# Designing a minibinder against a Mycobacteriaceae cupin

Our target was a cupin domain-containing protein from Mycobacteriaceae, possibly a single domain of it.

Target sequence: MKDTIARTLHLATDDLPWVTTSPGFEMRVLHSRPEEGFTVSQIRAQPGVVHGWHRHSAPVFGYTTAGAWGHDENYEYRPGSYIFETPGVVHRFLNGPEVTEATFISYSDAEFINLETNEVTSRLTQAAMLDVYLCGCDDLGVPRPPVLT

Starting binder sequence: SLKGLSKEKQENIFFDLRIKLMNAFLAFKKGEDTDEIIAEIREILEKAKQLDTENAKKLYSVAEKLLSKAENGDFDIRYKDYRFL

Modelled complex:
Amino acid sequence: MKDTIARTLHLATDDLPWVTTSPGFEMRVLHSRPEEGFTVSQIRAQPGVVHGWHRHSAPVFGYTTAGAWGHDENYEYRPGSYIFETPGVVHRFLNGPEVTEATFISYSDAEFINLETNEVTSRLTQAAMLDVYLCGCDDLGVPRPPVLT
Amino acid sequence: SLKGLSKEKQENIFFDLRIKLMNAFLAFKKGEDTDEIIAEIREILEKAKQLDTENAKKLYSVAEKLLSKAENGDFDIRYKDYRFL
Repeated sequence: MKDTIARTLHLATDDLPWVTTSPGFEMRVLHSRPEEGFTVSQIRAQPGVVHGWHRHSAPVFGYTTAGAWGHDENYEYRPGSYIFETPGVVHRFLNGPEVTEATFISYSDAEFINLETNEVTSRLTQAAMLDVYLCGCDDLGVPRPPVLT
Repeated sequence: SLKGLSKEKQENIFFDLRIKLMNAFLAFKKGEDTDEIIAEIREILEKAKQLDTENAKKLYSVAEKLLSKAENGDFDIRYKDYRFL
């Protein structure tokens, strides 16, 4: 069983392809282990990009490496910012005037919320996130990157 | 009608519809139940036409293309042709 052998896994990320998932918002998946409950991904957002209201039912860890973004218009998360999203918090992504890059470790699906009813109306699963990334890489005509699994 | 909502609320609905369209695309590409996928895309279209934003107009156009492929059983689809940009 390949994944039960103790070892260090390594992935050089600088040259990995980015896949656009919504206007001005790019993503790549570094590590996807749905049976262990987590996905590691990175985002790159163009200036002024907003991503819709959502929540996660389990922890999300984030670390910002470029730009400035936040869950409100103060854009508090800058290079070196570490964040922990408590399970169930409803928020949205707001990017400032620069290109933002950040890394996230997610332990659950993203649940998108209808603000009028406060109900979950759609879901981005960890499996769907990986599938979109790999499909997007195929569209670029590049070999599929060596996502850790 | 959803046109009476603020632009911010309409954009929130757009983001929800964007996720639903992506899930429909993935389900169709995997060969899941085509009748269910068609129903989901038609619901997306009905909601998107109730919005009065540029993003919603673009989403509507992309969803129409995917609906046509699903109705014809045409699995020759690429994410870049149906992703919202």

Every structure and binding outcome here is a prediction from a computed interface, not a measurement.

## N12M/L26W/R83L

We began with N12M/L26W/R83L. In the binder's first helix, N12 lay against the target's W53, and L26 against its A128, D131 and V132. R83, in a binder loop, grazed the target's T20.

This design was flagged as probably far looser than the starting binder. The model could not place it reliably. Tryptophan may have been too bulky against the target helix, but any of the mutations could have been responsible.

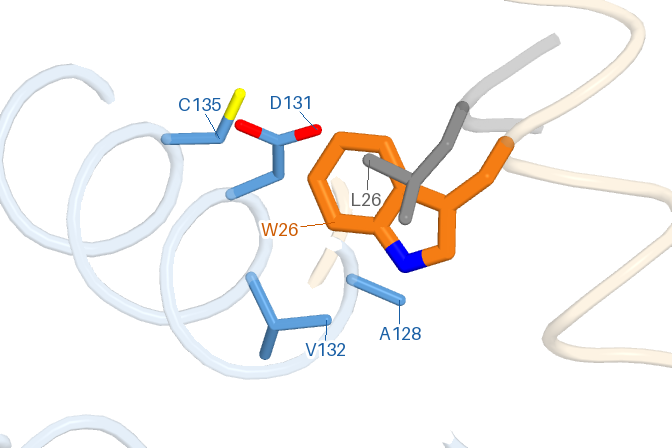
L26W is shown near the target's A128, D131, V132 and C135, with the old side chain gray, the new one orange and target residues blue. Throughout, dashed lines are the polar contacts of just the one model drawn; some don't hold up in repeat predictions, and the text doesn't count them.

## R18H/K29F/K30T

Next came R18H/K29F/K30T, all in the first helix. On the target, R18 had hydrogen-bonded to the T21 backbone, K29 had touched C135, and K30 had formed a salt bridge with D131.

Predicted affinity decreased sharply, and again no trustworthy complex emerged. Threonine cannot form that salt bridge and histidine lacks arginine's reach, so lost polar contacts were a plausible cause.

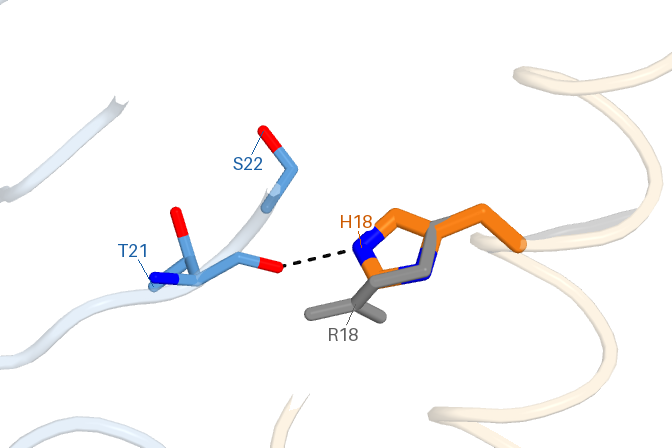
R18H is shown with the target's T21 and S22.

## E8R/L26M/R78Y

In E8R/L26M/R78Y, the helical E8 had been paired with the target's R92, L26 had rested on the target helix, and the loop residue R78 had brushed the target's D139.

Versus the starting design, this was probably the weaker binder. R8 lost the salt bridge and only skimmed the target's W53. M26 traded the target's A128 for C135, Y78 leaned on its D139, and the binder's R18 switched from T21 to H51 on the target. The charge reversal was a reasonable suspect, though it was not tested alone.

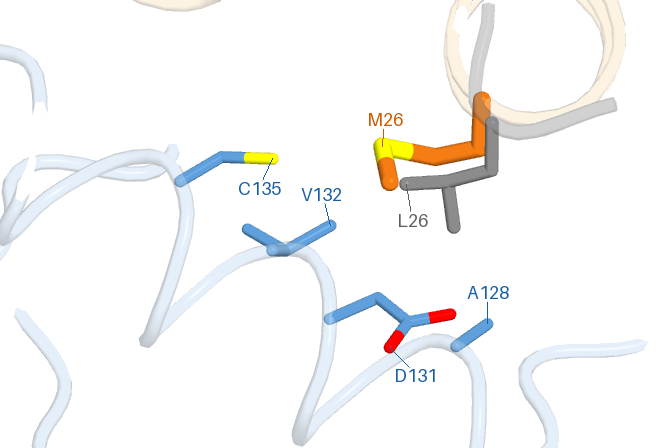
L26M is shown with the target's A128, D131, V132 and C135.

## N12L/K20Y/M22F

N12L/K20Y/M22F changed the first helix again. N12 had met the target's W53, K20 its T121 and S122, and M22 its L124 and V132.

With these mutations, engagement was predicted to be severely impaired. No dependable binding arrangement was found, so we could only speculate that the new rings crowded the interface or that the polar asparagine was missed.

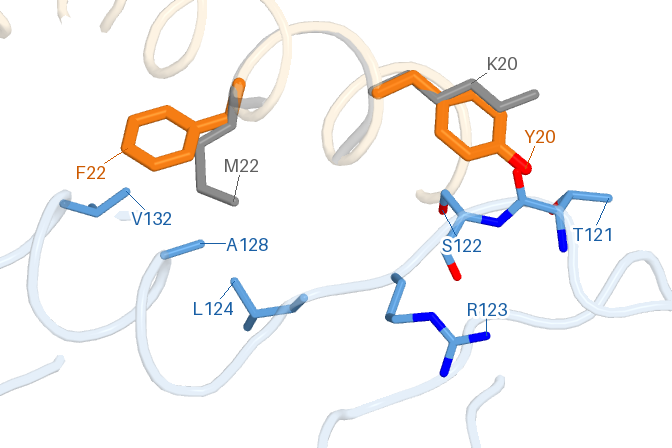
M22F and K20Y, laid onto the earlier design's pose, are shown with the target's T121, S122, R123, L124, A128 and V132.

## K9R/F15L/L26E

K9R/F15L/L26E altered the same helix. K9 had formed a salt bridge with the target's E116, F15 had covered its V50, H51 and G52, and L26 had sat beside its D131.

Predicted binding went down steeply, leaving no credible complex. Glutamate would put a negative charge on a largely nonpolar patch next to an aspartate, which may have contributed, as may the loss of the ring at 15.

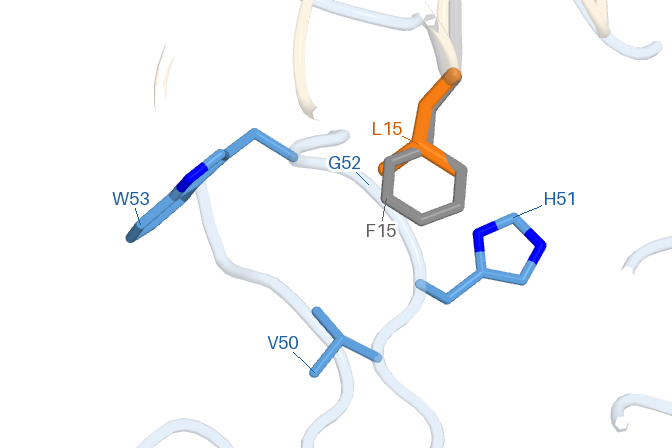
F15L, laid onto the earlier design's pose, is shown with the target's V50, H51, G52 and W53.

## M22F

We then saw M22F alone, at the helical position facing the target's L124 and V132.

It came out as probably looser than the starting binder. Phenylalanine touched the same residues, and the binder's K20 gained a hydrogen bond to the target's T121 backbone. The contacts did not explain the decline, though flexible methionine may simply fit better than a rigid ring.

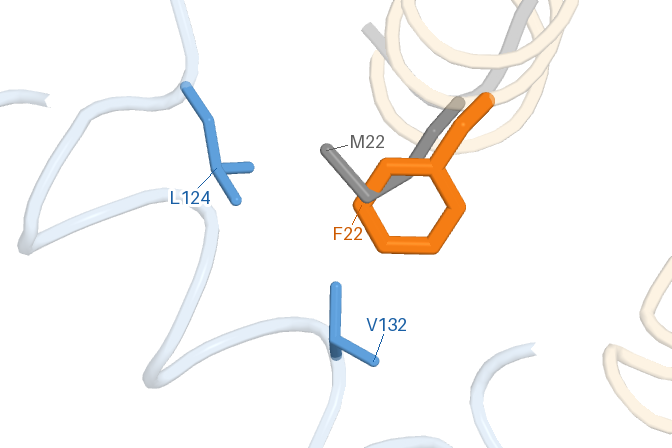
M22F is shown with the target's L124 and V132.

## F15I

F15I replaced the helical residue whose ring lay across the target's V50, H51 and G52 loop.

Computed affinity decreased, so the starting design remained our reference. Isoleucine reached only G52. Glycine leaves its backbone exposed, and a broad, flat ring probably covers such a surface better than a branched side chain.

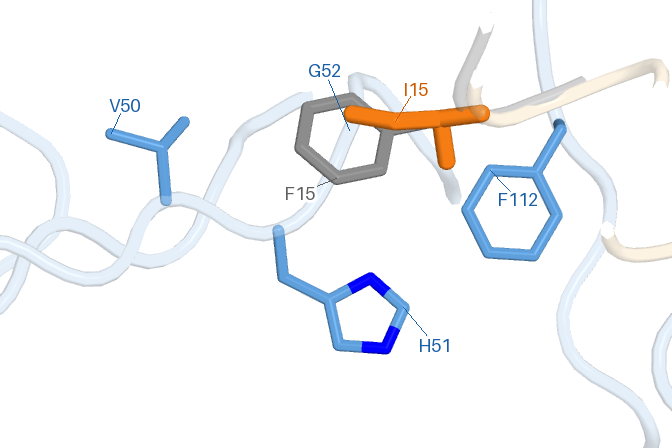
F15I is shown with the target's V50, H51, G52 and F112.

## K58R

K58R lay in the binder's third helix, where the lysine had no lasting contact with the target.

Versus the starting design, this was probably the stronger binder, and it became the best design so far. Arginine made no lasting contact either. The binder's K20 gained a hydrogen bond to the target's T121 backbone, but that had also happened with M22F, so the reason remained unclear.

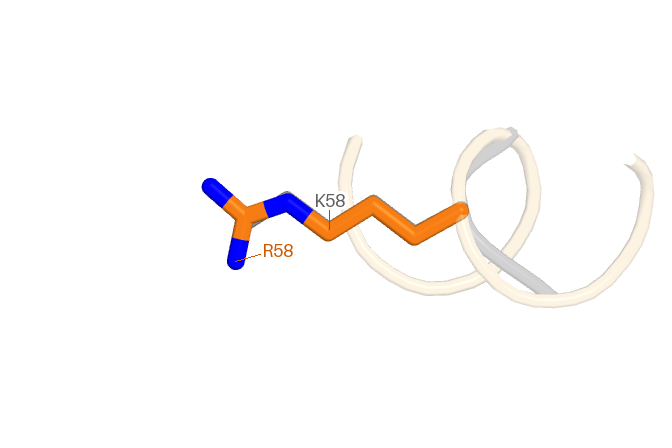
K58R is shown with no target residue close enough to be drawn.

## Y79K

Y79K was made with R58 in place. The binder's loop tyrosine had touched the target's V132 and C135, hydrogen-bonded to its T20 backbone, and used its own backbone to bond with D139.

With lysine there, modelled engagement was impaired. K79 kept those interactions and also reached the target's V19 and G136, while the binder's L85 left T20. A slender, charged side chain probably suited this mostly nonpolar site less well than a ring, despite touching more residues.

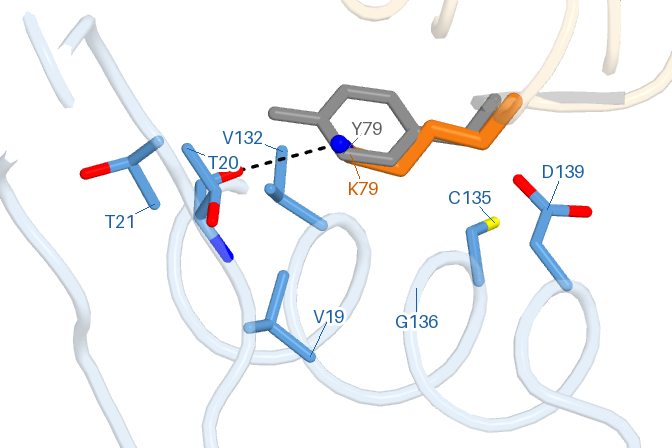
Y79K is shown with the target's V19, T20, T21, V132, C135, G136 and D139.

## I19W/K20Y/N23Y

I19W/K20Y/N23Y put aromatic residues into the first helix. On the target, I19 had contacted F112, S122 and L124, K20 had touched S122 and bonded to the T121 backbone, and N23 had bonded to the R123 backbone.

Predicted binding went down a long way. W19 kept the same neighbors, Y20 lost the target's S122, and Y23 added its T125 and A128. Farther along, the binder's N12 lost its hydrogen bonds to the target's W53 and I113 backbones, and D16 lost its bond to the S122 backbone. The combined bulk may have kept the helix from seating closely.

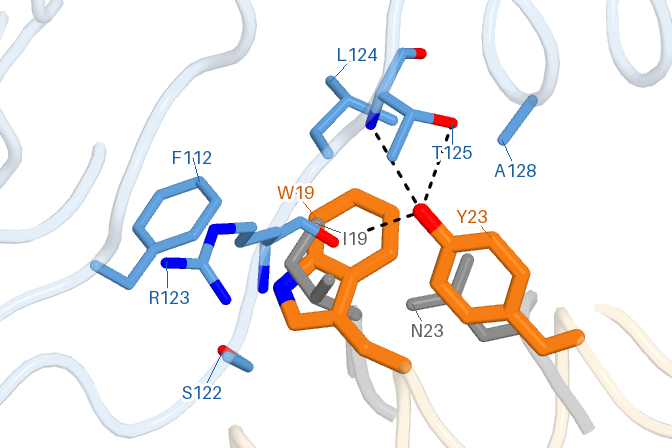
I19W and N23Y are shown with the target's F112, S122, R123, L124, T125 and A128.

## Y79W

Y79W returned to the loop tyrosine that bridged the target's T20 backbone and its helix at V132, C135 and D139.

It was flagged as probably tighter than the best design so far and was carried forward. Tryptophan kept the hydrogen bonds and the V132 contact, exchanging the target's C135 for T21, and the binder's R83 settled against T20. The larger ring may have filled the space between strand and helix better, even though the binder's E8 lost its salt bridge and N12 its bonds to the target backbone.

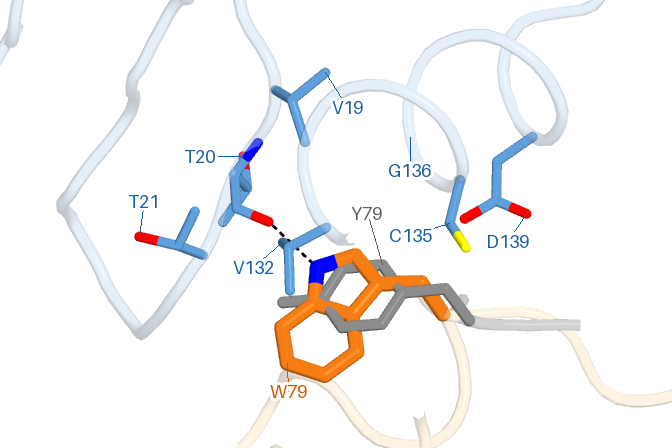
Y79W is shown with the target's V19, T20, T21, V132, C135, G136 and D139.

## L26Y

L26Y changed only the helical leucine nestled against the target's A128, D131 and V132.

Predicted affinity decreased drastically, and the model could not settle on a complex. This time one mutation was enough. Every design that replaced L26 had fared worse, suggesting a snug site suited to leucine, with little room for a ring.

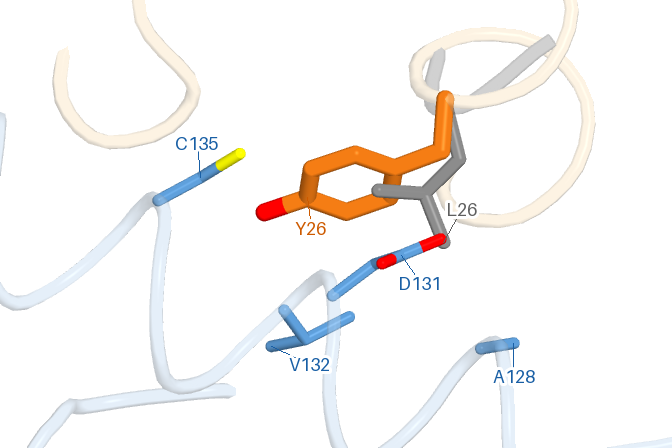
L26Y is shown with the target's A128, D131, V132 and C135.

## I19V/R83S/L85N

In I19V/R83S/L85N, the helical I19 had been touching the target's F112, S122 and R123. In the binder's tail, R83 had rested on the target's T20 and L85 had grazed its P23.

Versus the best design so far, this was probably the stronger binder, and all three mutations were kept. The binder's V19 added the target's L124, S83 stayed on T20, and N85 hydrogen-bonded to T20. The binder's E8 regained its salt bridge and N12 its bond to the target's W53 backbone, though M22 lost L124. Closer seating of the helix or a better anchored tail could each have helped.

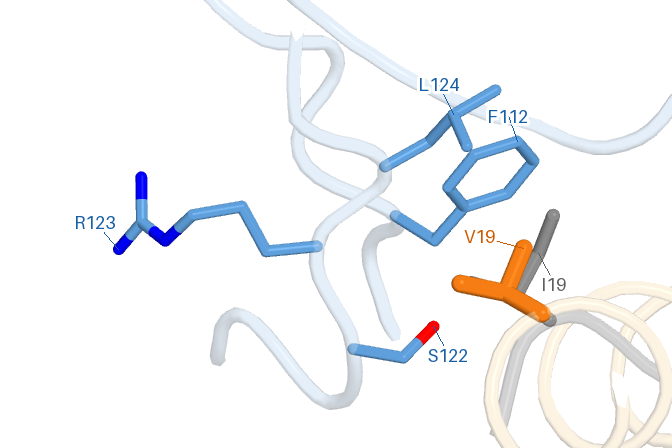
I19V is shown with the target's F112, S122, R123 and L124.

## D16S

D16S shortened a first-helix residue that hydrogen-bonded to the target's T121 and S122.

With serine, predicted engagement was preserved, and we stayed with aspartate. S16 bonded to both the side chains and the backbone of those same residues. Hydrogen bonding therefore seemed to matter more here than negative charge.

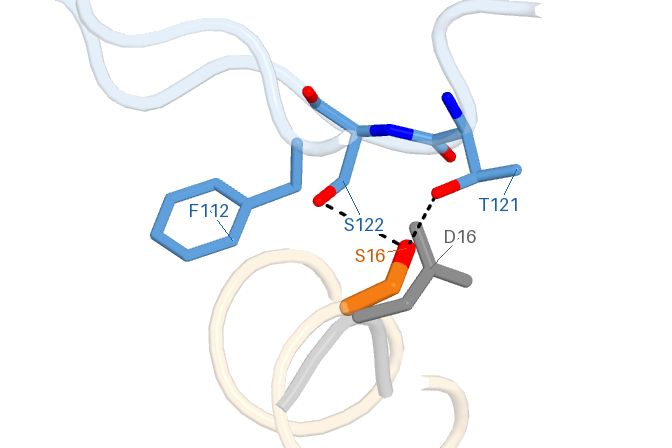
D16S is shown with the target's F112, T121 and S122.

## R78K

R78K exchanged positive residues in the binder's loop, where arginine had only a glancing contact with the target's D139.

Computed binding stayed put, and R78 was retained. Lysine lay against D139 without forming a salt bridge. At this peripheral position, the two side chains appeared interchangeable.

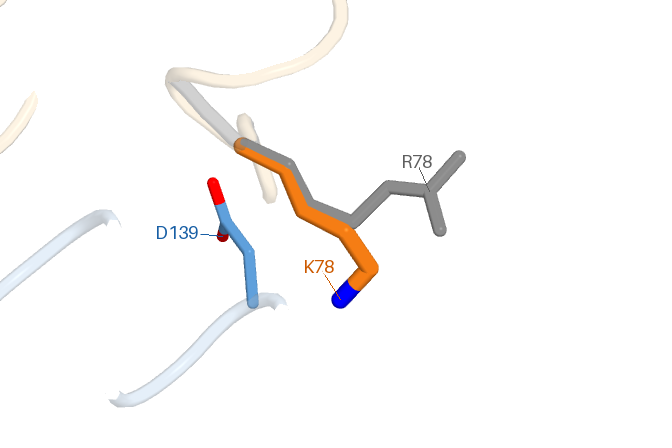
R78K is shown with the target's D139.

## K9R/F25V/N85A

Then came K9R/F25V/N85A. In the first helix, K9 had paired with the target's E116 and F25 had touched its C135. The terminal N85 had hydrogen-bonded to the target's T20.

This design registered as probably looser than the best design so far. R9 kept the salt bridge, but V25 no longer reached the target, and A85 touched T20 without the hydrogen bond. Those losses were the likelier causes, although we could not separate them.

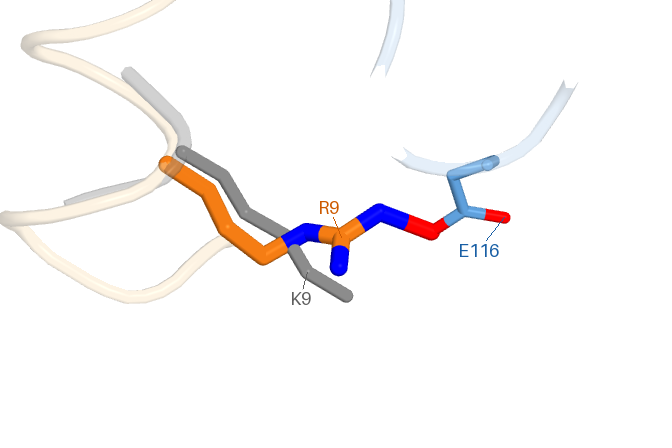
K9R is shown with the target's E116.

## R18G/R58Y/K80L

In R18G/R58Y/K80L, the helical R18 had bonded to the target's T21 backbone and touched its S22. R58 in the third helix had skimmed the target's P23, and the loop residue K80 had engaged its D139.

Predicted affinity decreased greatly. Neither G18 nor Y58 held on to the target, while L80 kept its backbone bond to D139 and added the target's L140. Glycine both removes the arginine's contacts and tends to destabilize helices, making R18G the leading suspect without isolating it.

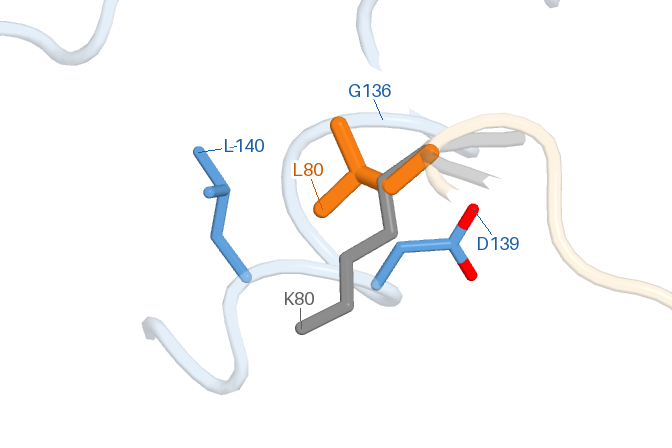
K80L is shown with the target's G136, D139 and L140.

## R58F

R58F changed only the third-helix arginine that passed lightly by the target's P23.

Versus the best design so far, this was probably an equally good binder, and we kept arginine. Phenylalanine made no lasting target contact. Positive charge was apparently unnecessary here, which left the earlier effect of K58R unexplained.

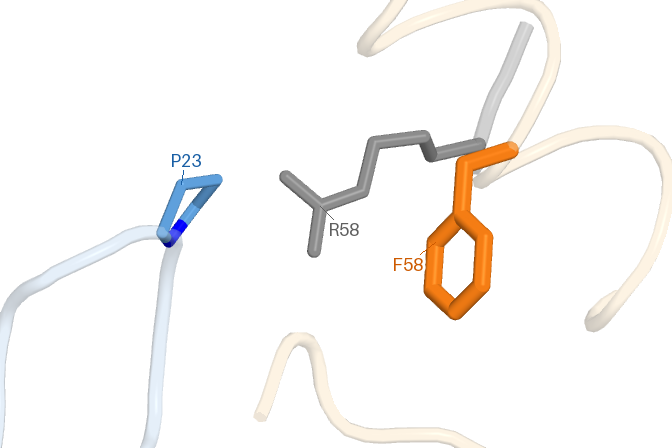
R58F is shown with the target's P23.

## D16S/V19I/W79Y

D16S/V19I/W79Y combined the serine with reversions to starting residues. The binder's D16 had bonded to the target's T121 and S122, its V19 had contacted F112 and S122 through L124, and its W79 had met T20, V132 and D139.

With these mutations, modelled engagement was preserved, and the best design so far stood. S16 and I19 kept the same partners, while Y79 added the target's V19 and C135. The advantages of valine and tryptophan may thus have been modest or dependent on their surroundings, or serine may have compensated.

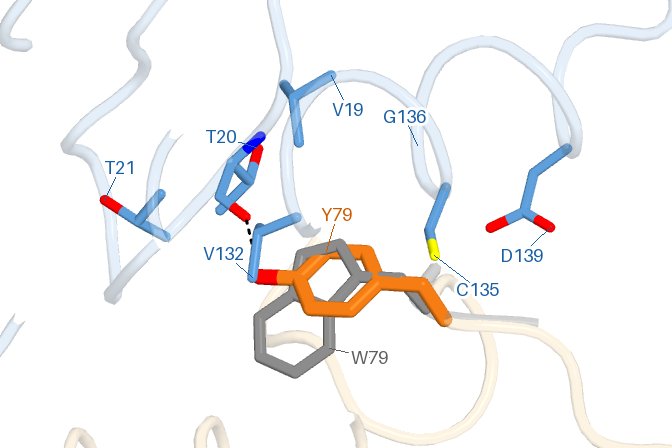
W79Y is shown with the target's V19, T20, T21, V132, C135, G136 and D139.

## The final design and what the target wants

The best design overall carried I19V/K58R/Y79W/R83S/L85N. It was predicted to bind far better than the starting design, with a confidently modelled interface.

Final binder sequence: SLKGLSKEKQENIFFDLRVKLMNAFLAFKKGEDTDEIIAEIREILEKAKQLDTENAKRLYSVAEKLLSKAENGDFDIRWKDYSFN

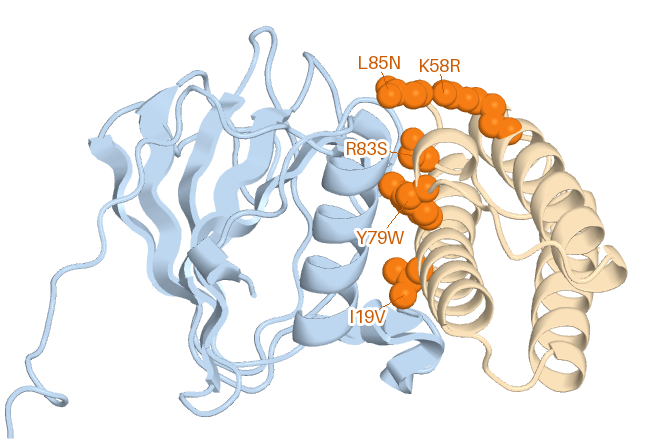
The whole final complex is shown with the target pale blue, the binder pale orange and the side chains that differ from the start as orange spheres.

The predictions favored a binder whose first helix carried most of the interface with closely fitted nonpolar side chains. That meant phenylalanine at 15 over the target's V50 to G52 loop, valine or isoleucine at 19 by its F112, methionine at 22 by its V132, and leucine at 26 against its helix. F25, on the target's C135, may also have contributed.

Around these, the favored designs had a small hydrogen-bonding residue at 16, either aspartate or serine, and N12, R18, K20 and N23 bonded to the target backbone. The binder's E8, K9 and K30 paired with the target's R92, E116 and D131, respectively. Apart from 16, these polar positions were changed only in combinations, so their individual importance was less certain.

In the binder's final loop, the predictions favored tryptophan or tyrosine at 79, with the backbones of 79 and 80 bonded to the target's D139. The polar S83 and N85 were well accommodated by the target's T20. Position 78 accepted arginine or lysine, and 58 accepted arginine or phenylalanine.

The predictions argued against rings at 22 or 26, clustered aromatics at 19, 20 and 23, isoleucine at 15, lysine at 79, and probably glycine at 18. Throughout, a good fit appeared to count for more than added bulk or additional contacts.